The binder covers a mostly hydrophobic stretch of strands and loops on its target, an integron-associated effector binding protein domain-containing protein, together with the face of a neighboring helix. Several arginines and aspartates add charge to this surface.

Target sequence: MAFRLVARPTTIVAGLVAPGVEPGPESSASDLVTFLRERIREREPAGTDIWTVYLPDQRGVSNVVVGVPRAEVQDVPVGDVFVTVPAGAFAVFEASMTLPDRTEDAWSQVEEAVADGGVTRAGGPEFECLAADGNVEIFVSVLLR

Starting design, an 86-residue minibinder: MKKLYKIKFLGVAKVDTPDPENIDFEPMDGIEDVIAESIEAVLEALKERYNVVITDLGDNKFILFFRDENGYSIAVKARIYNASDN

Predicted complex (target, then binder):
């Protein structure tokens, strides 16, 4: 199984929130998260990549922000929820373009890499990037050793 | 004048209707940021952008009833406050 390790800068993501949603294919495909992606898609320009950002709380239950990156806080639309994904190391898992459920495929790859010991999730931010062409990448905060 | 507001999530429950009575909330701790001119503007943005129904509980606490195309699915108990108030 192949994944990439990348360093990313601090990123602000602004949009809509779904509380109490755990990272994974079931949550990503949930009716609420799907509905929020459609709301973001309706208001953003065609071709915009849509981010689904999972942020764990102290109890390990994630809130999800569905939105788009913004350059600075002042670029956040008034009334949007926003979160800051801190700079850090991520493992990146790209879905196969030949599979019908690309988000499920990418999350499968995450689970396999963790089970095989190839990746240690840091318990920090994780996010899905859904490209306009249908490509899906999942970014998982990792511990580097 | 724009201010930084926080939405502090206090509890979450699965629901089928926007009935505020007898909801068994599971505790949660999430906090999200919102830029708005007032707490009323935050509430209006929630209604407009999410199609949520909001029950005011007093003391800047609310129940937010999230819905999708198929009906209601999640209720959230939240406190909404200006970040500068502390």
């Amino acid at each position: 199984m192949a994944f990439r390790l990348v360093a990313r800068p601090t990123t602000i993501v602004a949009g809509l929130v779904a509380p109490g949603v755990e990272p994974g294919p079931e949550s990503s495909a949930s009716d609420l998260v799907t509905f929020l992606r459609e709301r973001i898609r309706e208001r953003e320009p065609a071709g915009t990549d849509i981010w689904t950002v999972y942020l764990p709380d102290q109890r390990g239950v994630s809130n999800v922000v569905v939105g788009v990156p913004r350059a600075e806080v002042q670029d956040v639309p008034v009334g949007d929820v926003f979160v800051t994904v801190p700079a850090g190391a991520f493992a990146v898992f790209e879905a196969s373009m030949t599979l019908p459920d690309r988000t499920e495929d990418a999350w499968s790859q995450v689970e396999e890499a963790v089970a095989d010991g190839g990746v240690t999730r840091a318990g920090g931010p994780e996010f899905e990037c859904l490209a306009a062409d249908g490509n899906v990448e999942i970014f998982v905060s990792v511990l580097l050793r | 004048m724009k201010k930084l507001y926080k939405i502090k999530f206090l509890g979450v429950a699965k629901v089928d209707t926007p009935d505020p009575e007898n909801i068994d909330f599971e505790p949660m701790d999430g906090i999200e940021d919102v830029i708005a001119e007032s707490i009323e503007a935050v509430l209006e943005a929630l209604k407009e952008r999410y199609n949520v129904v909001i029950t005011d509980l007093g003391d800047n606490k609310f129940i937010l009833f999230f819905r999708d195309e198929n009906g209601y699915s999640i209720a959230v108990k939240a406190r909404i406050y200006n970040a500068s108030d502390n």

In the starting design, the binder's second strand forms backbone hydrogen bonds with target Gly79 and Phe82, and the loop before it reaches target Asp57 and Arg59. The end of the binder's first helix meets target Leu16, Val17, Arg39 and Asp80, while other binder strands cover target Pro19, Leu32 and Phe35. All structures here are computed models, so every effect on binding is a prediction rather than a measurement.

## Mutant 1: aspartate 29 to serine

Binder Asp29 lies in a loop, resting against target Asp57 and Arg59, with a backbone hydrogen bond to the first and a salt bridge to the second. With serine here, the mutant ranks far worse than the starting design. It has no reliable placement on the target, possibly because the small, neutral serine supports this loop less well beside the arginine.

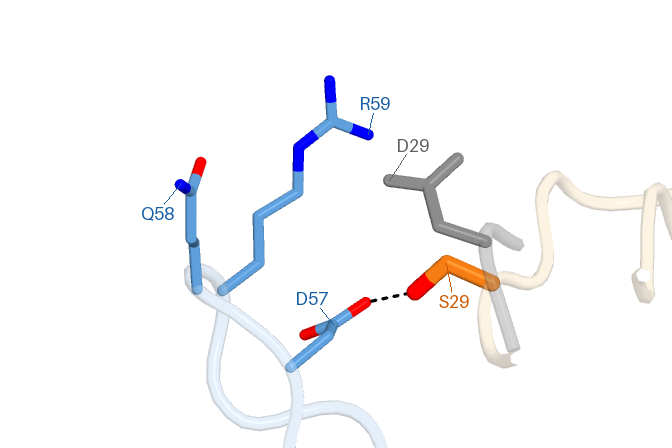
Binder aspartate 29 (gray) to serine (orange), with target Asp57, Gln58 and Arg59 in blue. The close-ups each come from a single predicted structure, whose polar contacts are dashed; the discussion ignores those that don't recur across predictions.

## Mutant 2: asparagine 51 to lysine

Asn51, in a binder loop, only grazes target Arg39. Its replacement by lysine is predicted to be strongly deleterious. The arrangement of the complex becomes uncertain, so repulsion between the new positive charge and that arginine is only a plausible explanation.

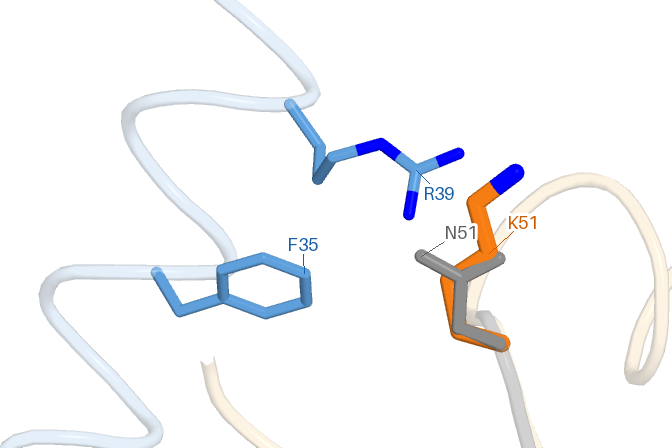
Binder asparagine 51 to lysine, overlaid on the starting pose, with target Phe35 and Arg39.

## Mutant 3: valine 76 to phenylalanine

Val76, on the binder's fifth strand, sits against target Pro19. The phenylalanine mutant ranks far worse, and its contacts cannot be assigned with confidence. Both side chains are hydrophobic, which suggests that the ring is too bulky for the space that valine fills.

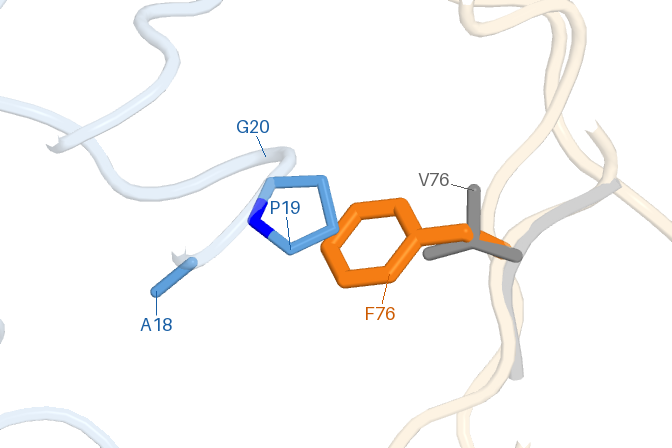
Binder valine 76 to phenylalanine, overlaid on the starting pose, with target Ala18, Pro19 and Gly20.

## Mutant 4: aspartate 33 to leucine

On the binder's second strand, Asp33 lies against target Phe82, and their backbones share a hydrogen bond. Leucine is predicted to be strongly deleterious, leaving no well-defined complex. The contacts do not explain this, since leucine could in principle keep the backbone bond and suit an aromatic neighbor.

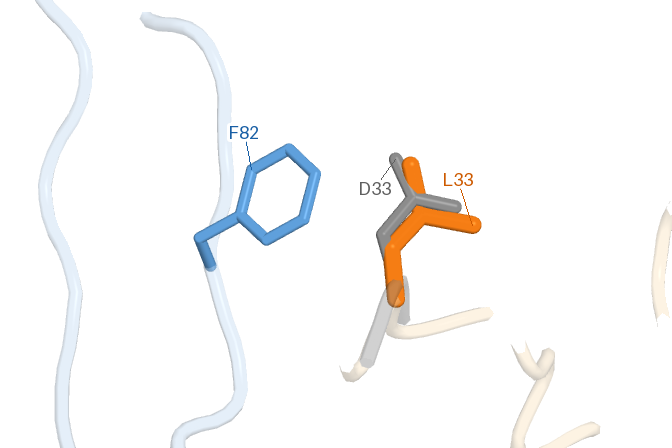
Binder aspartate 33 to leucine, beside target Phe82.

## Mutant 5: glutamate 32 to aspartate

Binder Glu32, also on the second strand, touches target Val17 and Val81 and hydrogen-bonds to target Asn63. Shortening it to aspartate is predicted to be neutral, and the replacement is not kept. Of those partners, only Val81 remains in contact, and some packing shifts elsewhere. The bond to Asn63 therefore appears to contribute little.

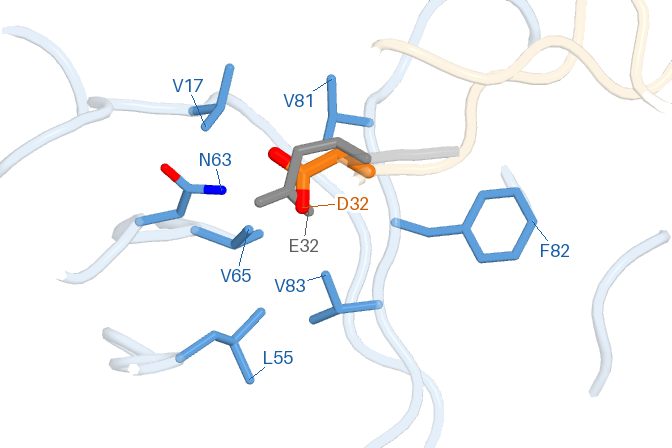
Binder glutamate 32 to aspartate, among target residues including Val17, Asn63, Val81 and Val83.

## Mutant 6: isoleucine 35 to glutamate

Ile35, further along the same binder strand, contacts target Val73 and Phe82 and bonds through its backbone to that of target Gly79. Glutamate ranks far worse, with no dependable binding mode. The likely cost is that of placing a charge against two nonpolar side chains, which cannot compensate for the water it sheds.

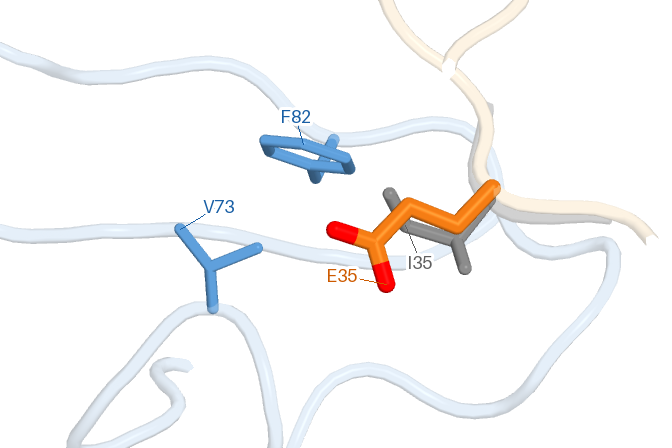
Binder isoleucine 35 to glutamate, overlaid on the starting pose, with target Val73 and Phe82.

## Mutant 7: serine 73 to tyrosine

Ser73, on the binder's fifth strand, makes marginal contact with target Leu32. The tyrosine mutant ranks worse than the starting design, and its position on the target is unclear. The large phenol ring may be hard to accommodate here, although the contacts do not establish a cause.

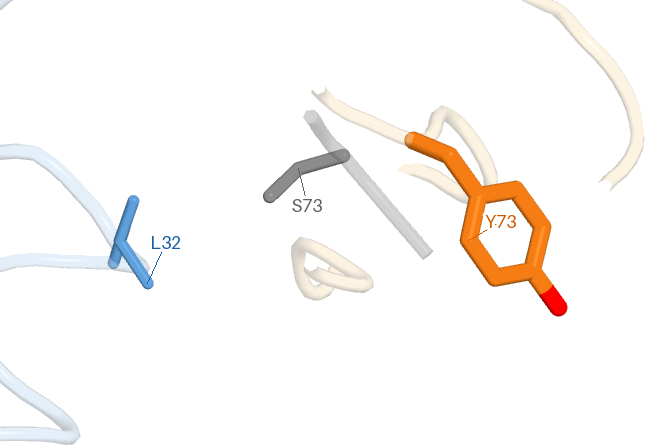
Binder serine 73 to tyrosine, beside target Leu32.

## Mutant 8: valine 34 to methionine

Val34, on the binder's second strand, rests on target Gly79 and Val81. Methionine leaves the ranking essentially unchanged and is not carried forward. It keeps the Gly79 contact but loses Val81, while binder Met28 now reaches target Val61. The position seems to tolerate a longer hydrophobic side chain without profiting from it.

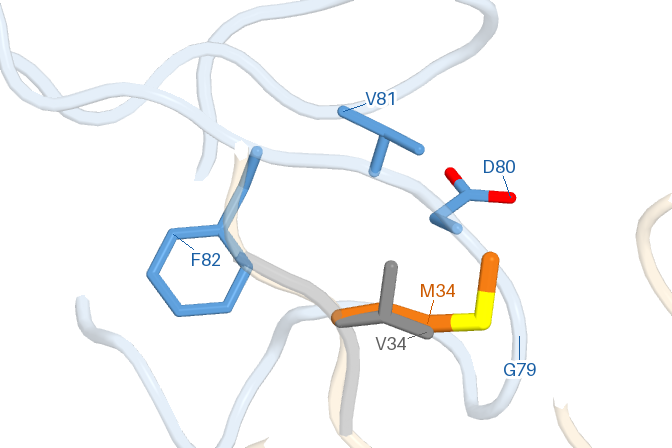
Binder valine 34 to methionine, with target Gly79, Asp80, Val81 and Phe82.

## Mutant 9: aspartate 33 to tyrosine

This replacement puts an aromatic ring at binder Asp33, which touches target Phe82 and pairs with its backbone. The mutant ranks far worse than the starting design. No trustworthy placement emerges, so there is no evidence that the two rings stack, and the cause of the drop is unresolved.

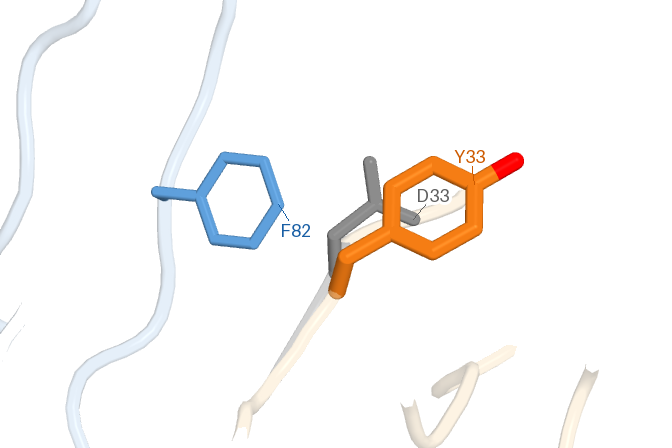
Binder aspartate 33 to tyrosine, beside target Phe82.

## Mutant 10: arginine 67 to leucine

Arg67, on the binder's fourth strand, brushes target Leu32 and Phe35. The predicted effect of leucine is neutral, so arginine stays. Leucine makes no consistent contact with the target, and the binder adopts a different pose. The similar ranking thus says little about how leucine would suit the original arrangement.

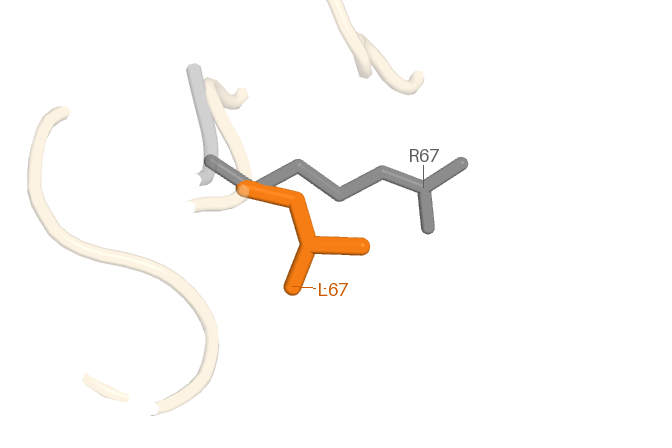
Binder arginine 67 to leucine, with the earlier binder overlaid on the mutant's pose and no target residue near enough to draw.

## Mutant 11: aspartate 29 to lysine

Lysine reverses the charge of binder Asp29, the loop residue that contacts target Asp57 and forms a salt bridge with target Arg59. The replacement is predicted to be strongly deleterious, and the binder cannot be placed reliably. Repulsion from Arg59 may contribute, but neutral serine also ranks far worse, suggesting that the loop depends on aspartate's own shape or charge.

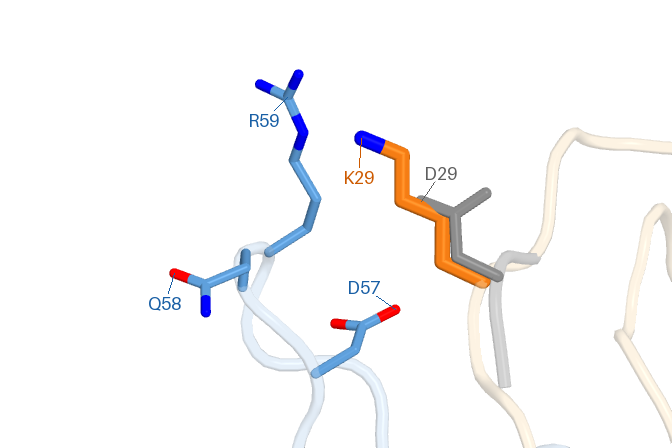
Binder aspartate 29 to lysine, with target Asp57, Gln58 and Arg59.

## Mutant 12: isoleucine 35 to alanine

Alanine trims binder Ile35, which lies against target Val73 and Phe82, to a methyl side chain. This mutant ranks far worse and yields no clear model of the interface. Taken with the glutamate result, this suggests that the position needs hydrophobic bulk and that being uncharged is not enough.

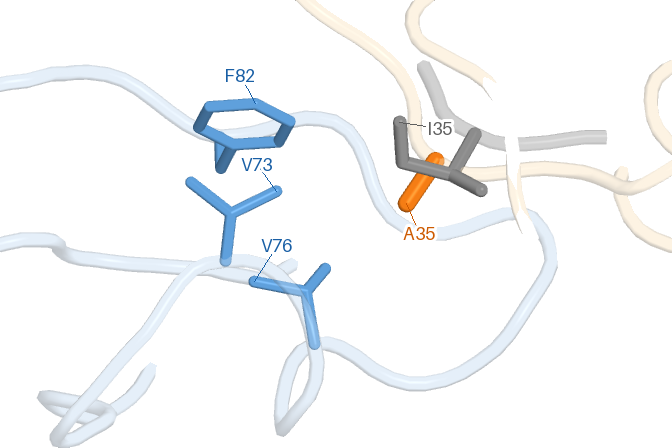
Binder isoleucine 35 to alanine, with target Val73, Val76 and Phe82.

## Mutant 13: tyrosine 50 to glutamine

Tyr50, at the end of the binder's first helix, contacts target Leu16 and Val17 and hydrogen-bonds to the Val17 backbone. The glutamine mutant ranks far better and becomes the best design so far.

Glutamine keeps the hydrogen bond and the Leu16 contact, and leans on target Leu36 instead of Val17. Binder Phe66 now reaches target Val17, and binder Asp68 bonds to the backbone of target Leu32. Meanwhile, binder Glu32 and Ile74 lose touch with target Val17 and Leu32, respectively. The slimmer, flexible amide probably satisfies the target backbone while letting its neighbors settle more favorably than the ring allows.

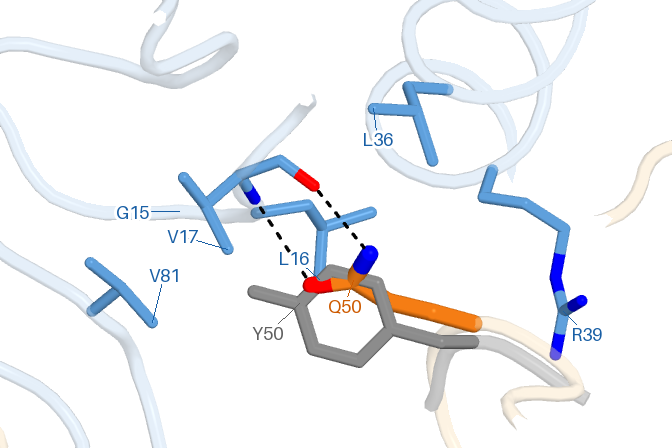
Binder tyrosine 50 to glutamine, among target residues including Leu16, Val17, Leu36 and Arg39.

## Mutant 14: serine 73 to histidine

In the design carrying Gln50, histidine replaces binder Ser73, which scarcely reaches target Leu32. The mutant ranks about level with the best design so far and is not kept. Histidine does settle against Leu32, but binder Asp68 loses its bond to that residue's backbone and its packing against target Asp31. These gains and losses may offset each other.

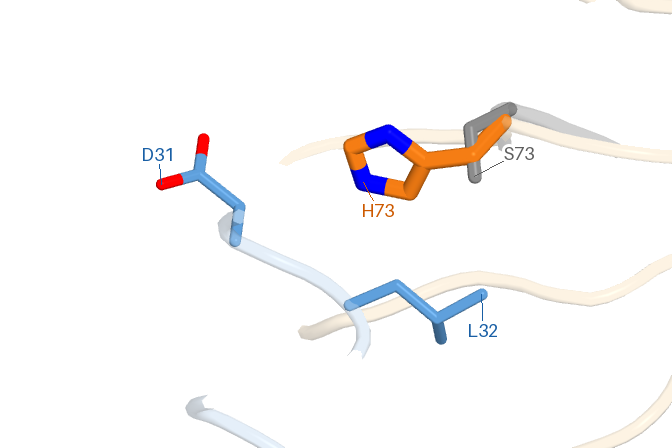
Binder serine 73 to histidine, with target Asp31 and Leu32.

## Mutant 15: valine 12 to leucine

Val12, on the binder's first strand, lies just within reach of target Gly20. Leucine is predicted to be neutral, and valine is retained. The longer side chain makes fuller contact with Gly20, and binder Glu32 regains target Val17. Glycine offers little hydrophobic surface, which may be why the extra reach brings no benefit.

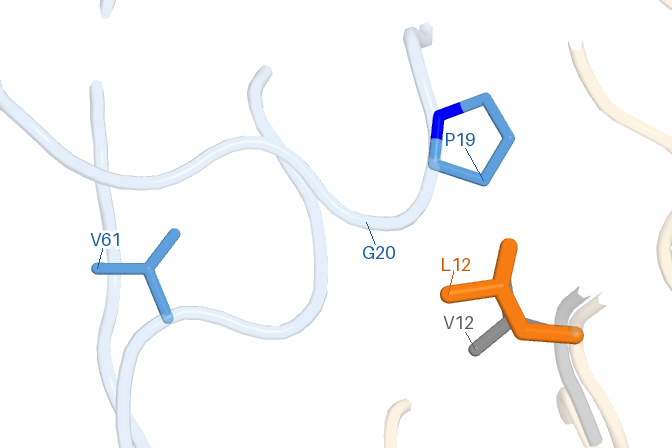
Binder valine 12 to leucine, with target Pro19, Gly20 and Val61.

## Mutant 16: proline 27 to glutamine

In the best design so far, binder loop residue Pro27 rests against target Arg59. Glutamine ranks about the same and is not adopted. It has no lasting contact with the target, although binder Arg49 gains a hydrogen bond to the backbone of target Gly79, among other shifts. Neither the proline's rigidity nor its contact seems essential.

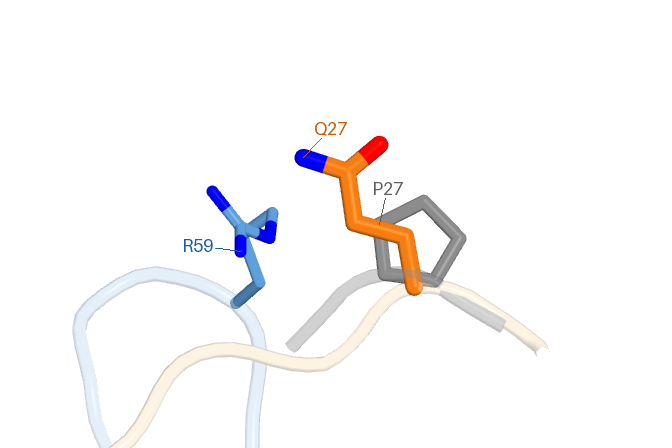
Binder proline 27 to glutamine, beside target Arg59.

## Mutant 17: glutamate 32 to valine

With Gln50 in place, binder Glu32 touches target Val81 and hydrogen-bonds to target Asn63. Valine is predicted to be beneficial, and this mutant becomes the best design so far.

Valine gives up the hydrogen bond and nestles against target Val81 and Val83. The salt bridge between binder Asp29 and target Arg59 is also lost, so that bridge alone is unlikely to explain the sensitivity of position 29. Since aspartate at binder position 32 is neutral in the starting design, the gain probably reflects more than shortening: valine is nonpolar like its target neighbors, and its branched shape favors a strand.

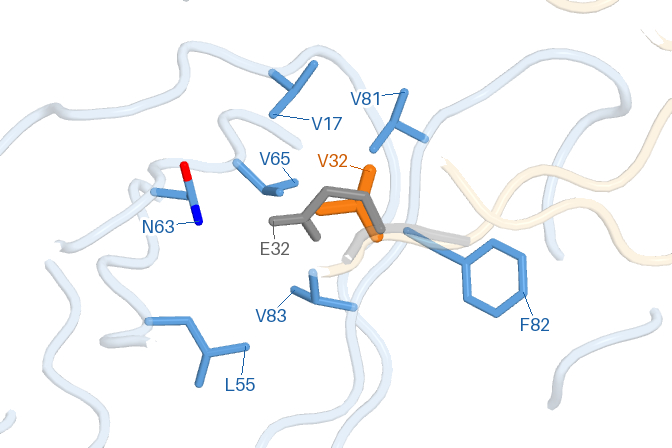
Binder glutamate 32 to valine, among target residues including Val17, Asn63, Val81 and Val83.

## Mutant 18: glutamine 50 to phenylalanine

Binder Gln50 contacts target Leu16 and Leu36 and bonds to the backbone of target Val17. Phenylalanine ranks far worse than the best design so far, so glutamine stays. The ring touches target Leu16, Val17 and Val81 but cannot form the hydrogen bond, and binder Phe66 loses its contact with Val17. Tyrosine makes that bond and still trails glutamine, so aromatic bulk is probably a liability in itself.

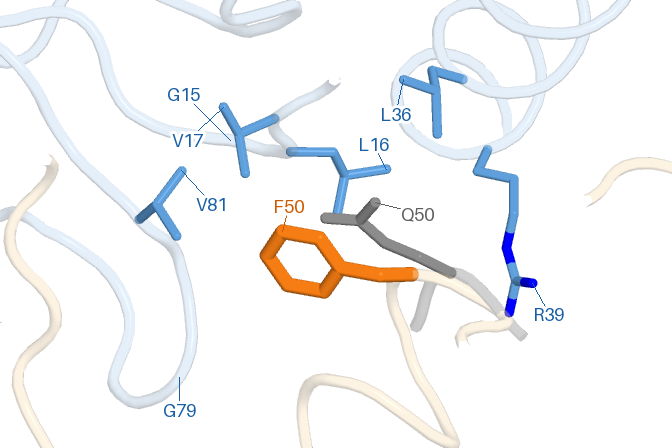
Binder glutamine 50 to phenylalanine, among target residues including Leu16, Val17, Leu36 and Val81.

## Mutant 19: aspartate 33 to phenylalanine

In the binder carrying Val32 and Gln50, Asp33 still touches target Phe82 and pairs with its backbone. Phenylalanine is predicted to be neutral and is not carried forward. Both interactions persist. Elsewhere, binder Asp29 regains its salt bridge with target Arg59, while binder Ile35 loses target Val73. Leucine and tyrosine rank far worse here in the starting design, so the improved interface may be more tolerant, but the effects of side chain and background cannot be separated.

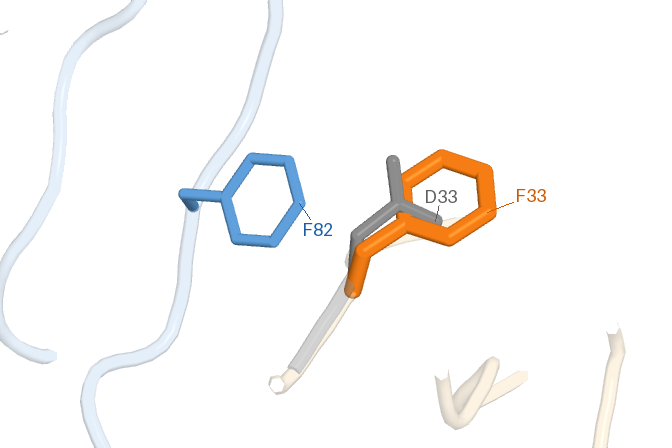
Binder aspartate 33 to phenylalanine, beside target Phe82.

## The resulting design and the target's preferences

The best design overall is mutant 17, which combines tyrosine 50 to glutamine with glutamate 32 to valine. It ranks far better than the starting design, and its interface is predicted with confidence.

Final sequence: MKKLYKIKFLGVAKVDTPDPENIDFEPMDGIVDVIAESIEAVLEALKERQNVVITDLGDNKFILFFRDENGYSIAVKARIYNASDN

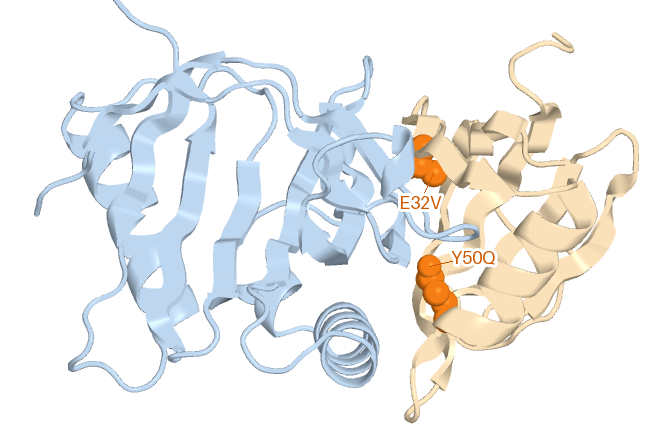
The final complex, with the target in pale blue, the binder in pale orange, and binder side chains Val32 and Gln50 as orange spheres.

The predictions favor a binder strand that pairs with the backbone of target Gly79 and Phe82 and presents branched hydrophobic side chains: valine at binder position 32 for target Val81 and Val83, and isoleucine at binder position 35 for target Val73 and Phe82. At binder position 50 they favor glutamine, a slender polar residue that bonds to the backbone of target Val17 beside target Leu16 and Leu36. They also support keeping binder Asp29 next to target Asp57 and Arg59, and the compact binder Val76 on target Pro19.

In the binder, the predictions argue against aromatic rings at position 50, phenylalanine at 76, alanine or glutamate at 35, serine or lysine at 29, and lysine at 51. Positions 33 and 73 call for caution, because the larger side chains tried there are deleterious in the starting design and merely neutral in improved ones. Longer hydrophobic side chains at 12 and 34 bring no predicted gain. Overall, the models favor side chains that match the local shape and polarity of this surface over added bulk.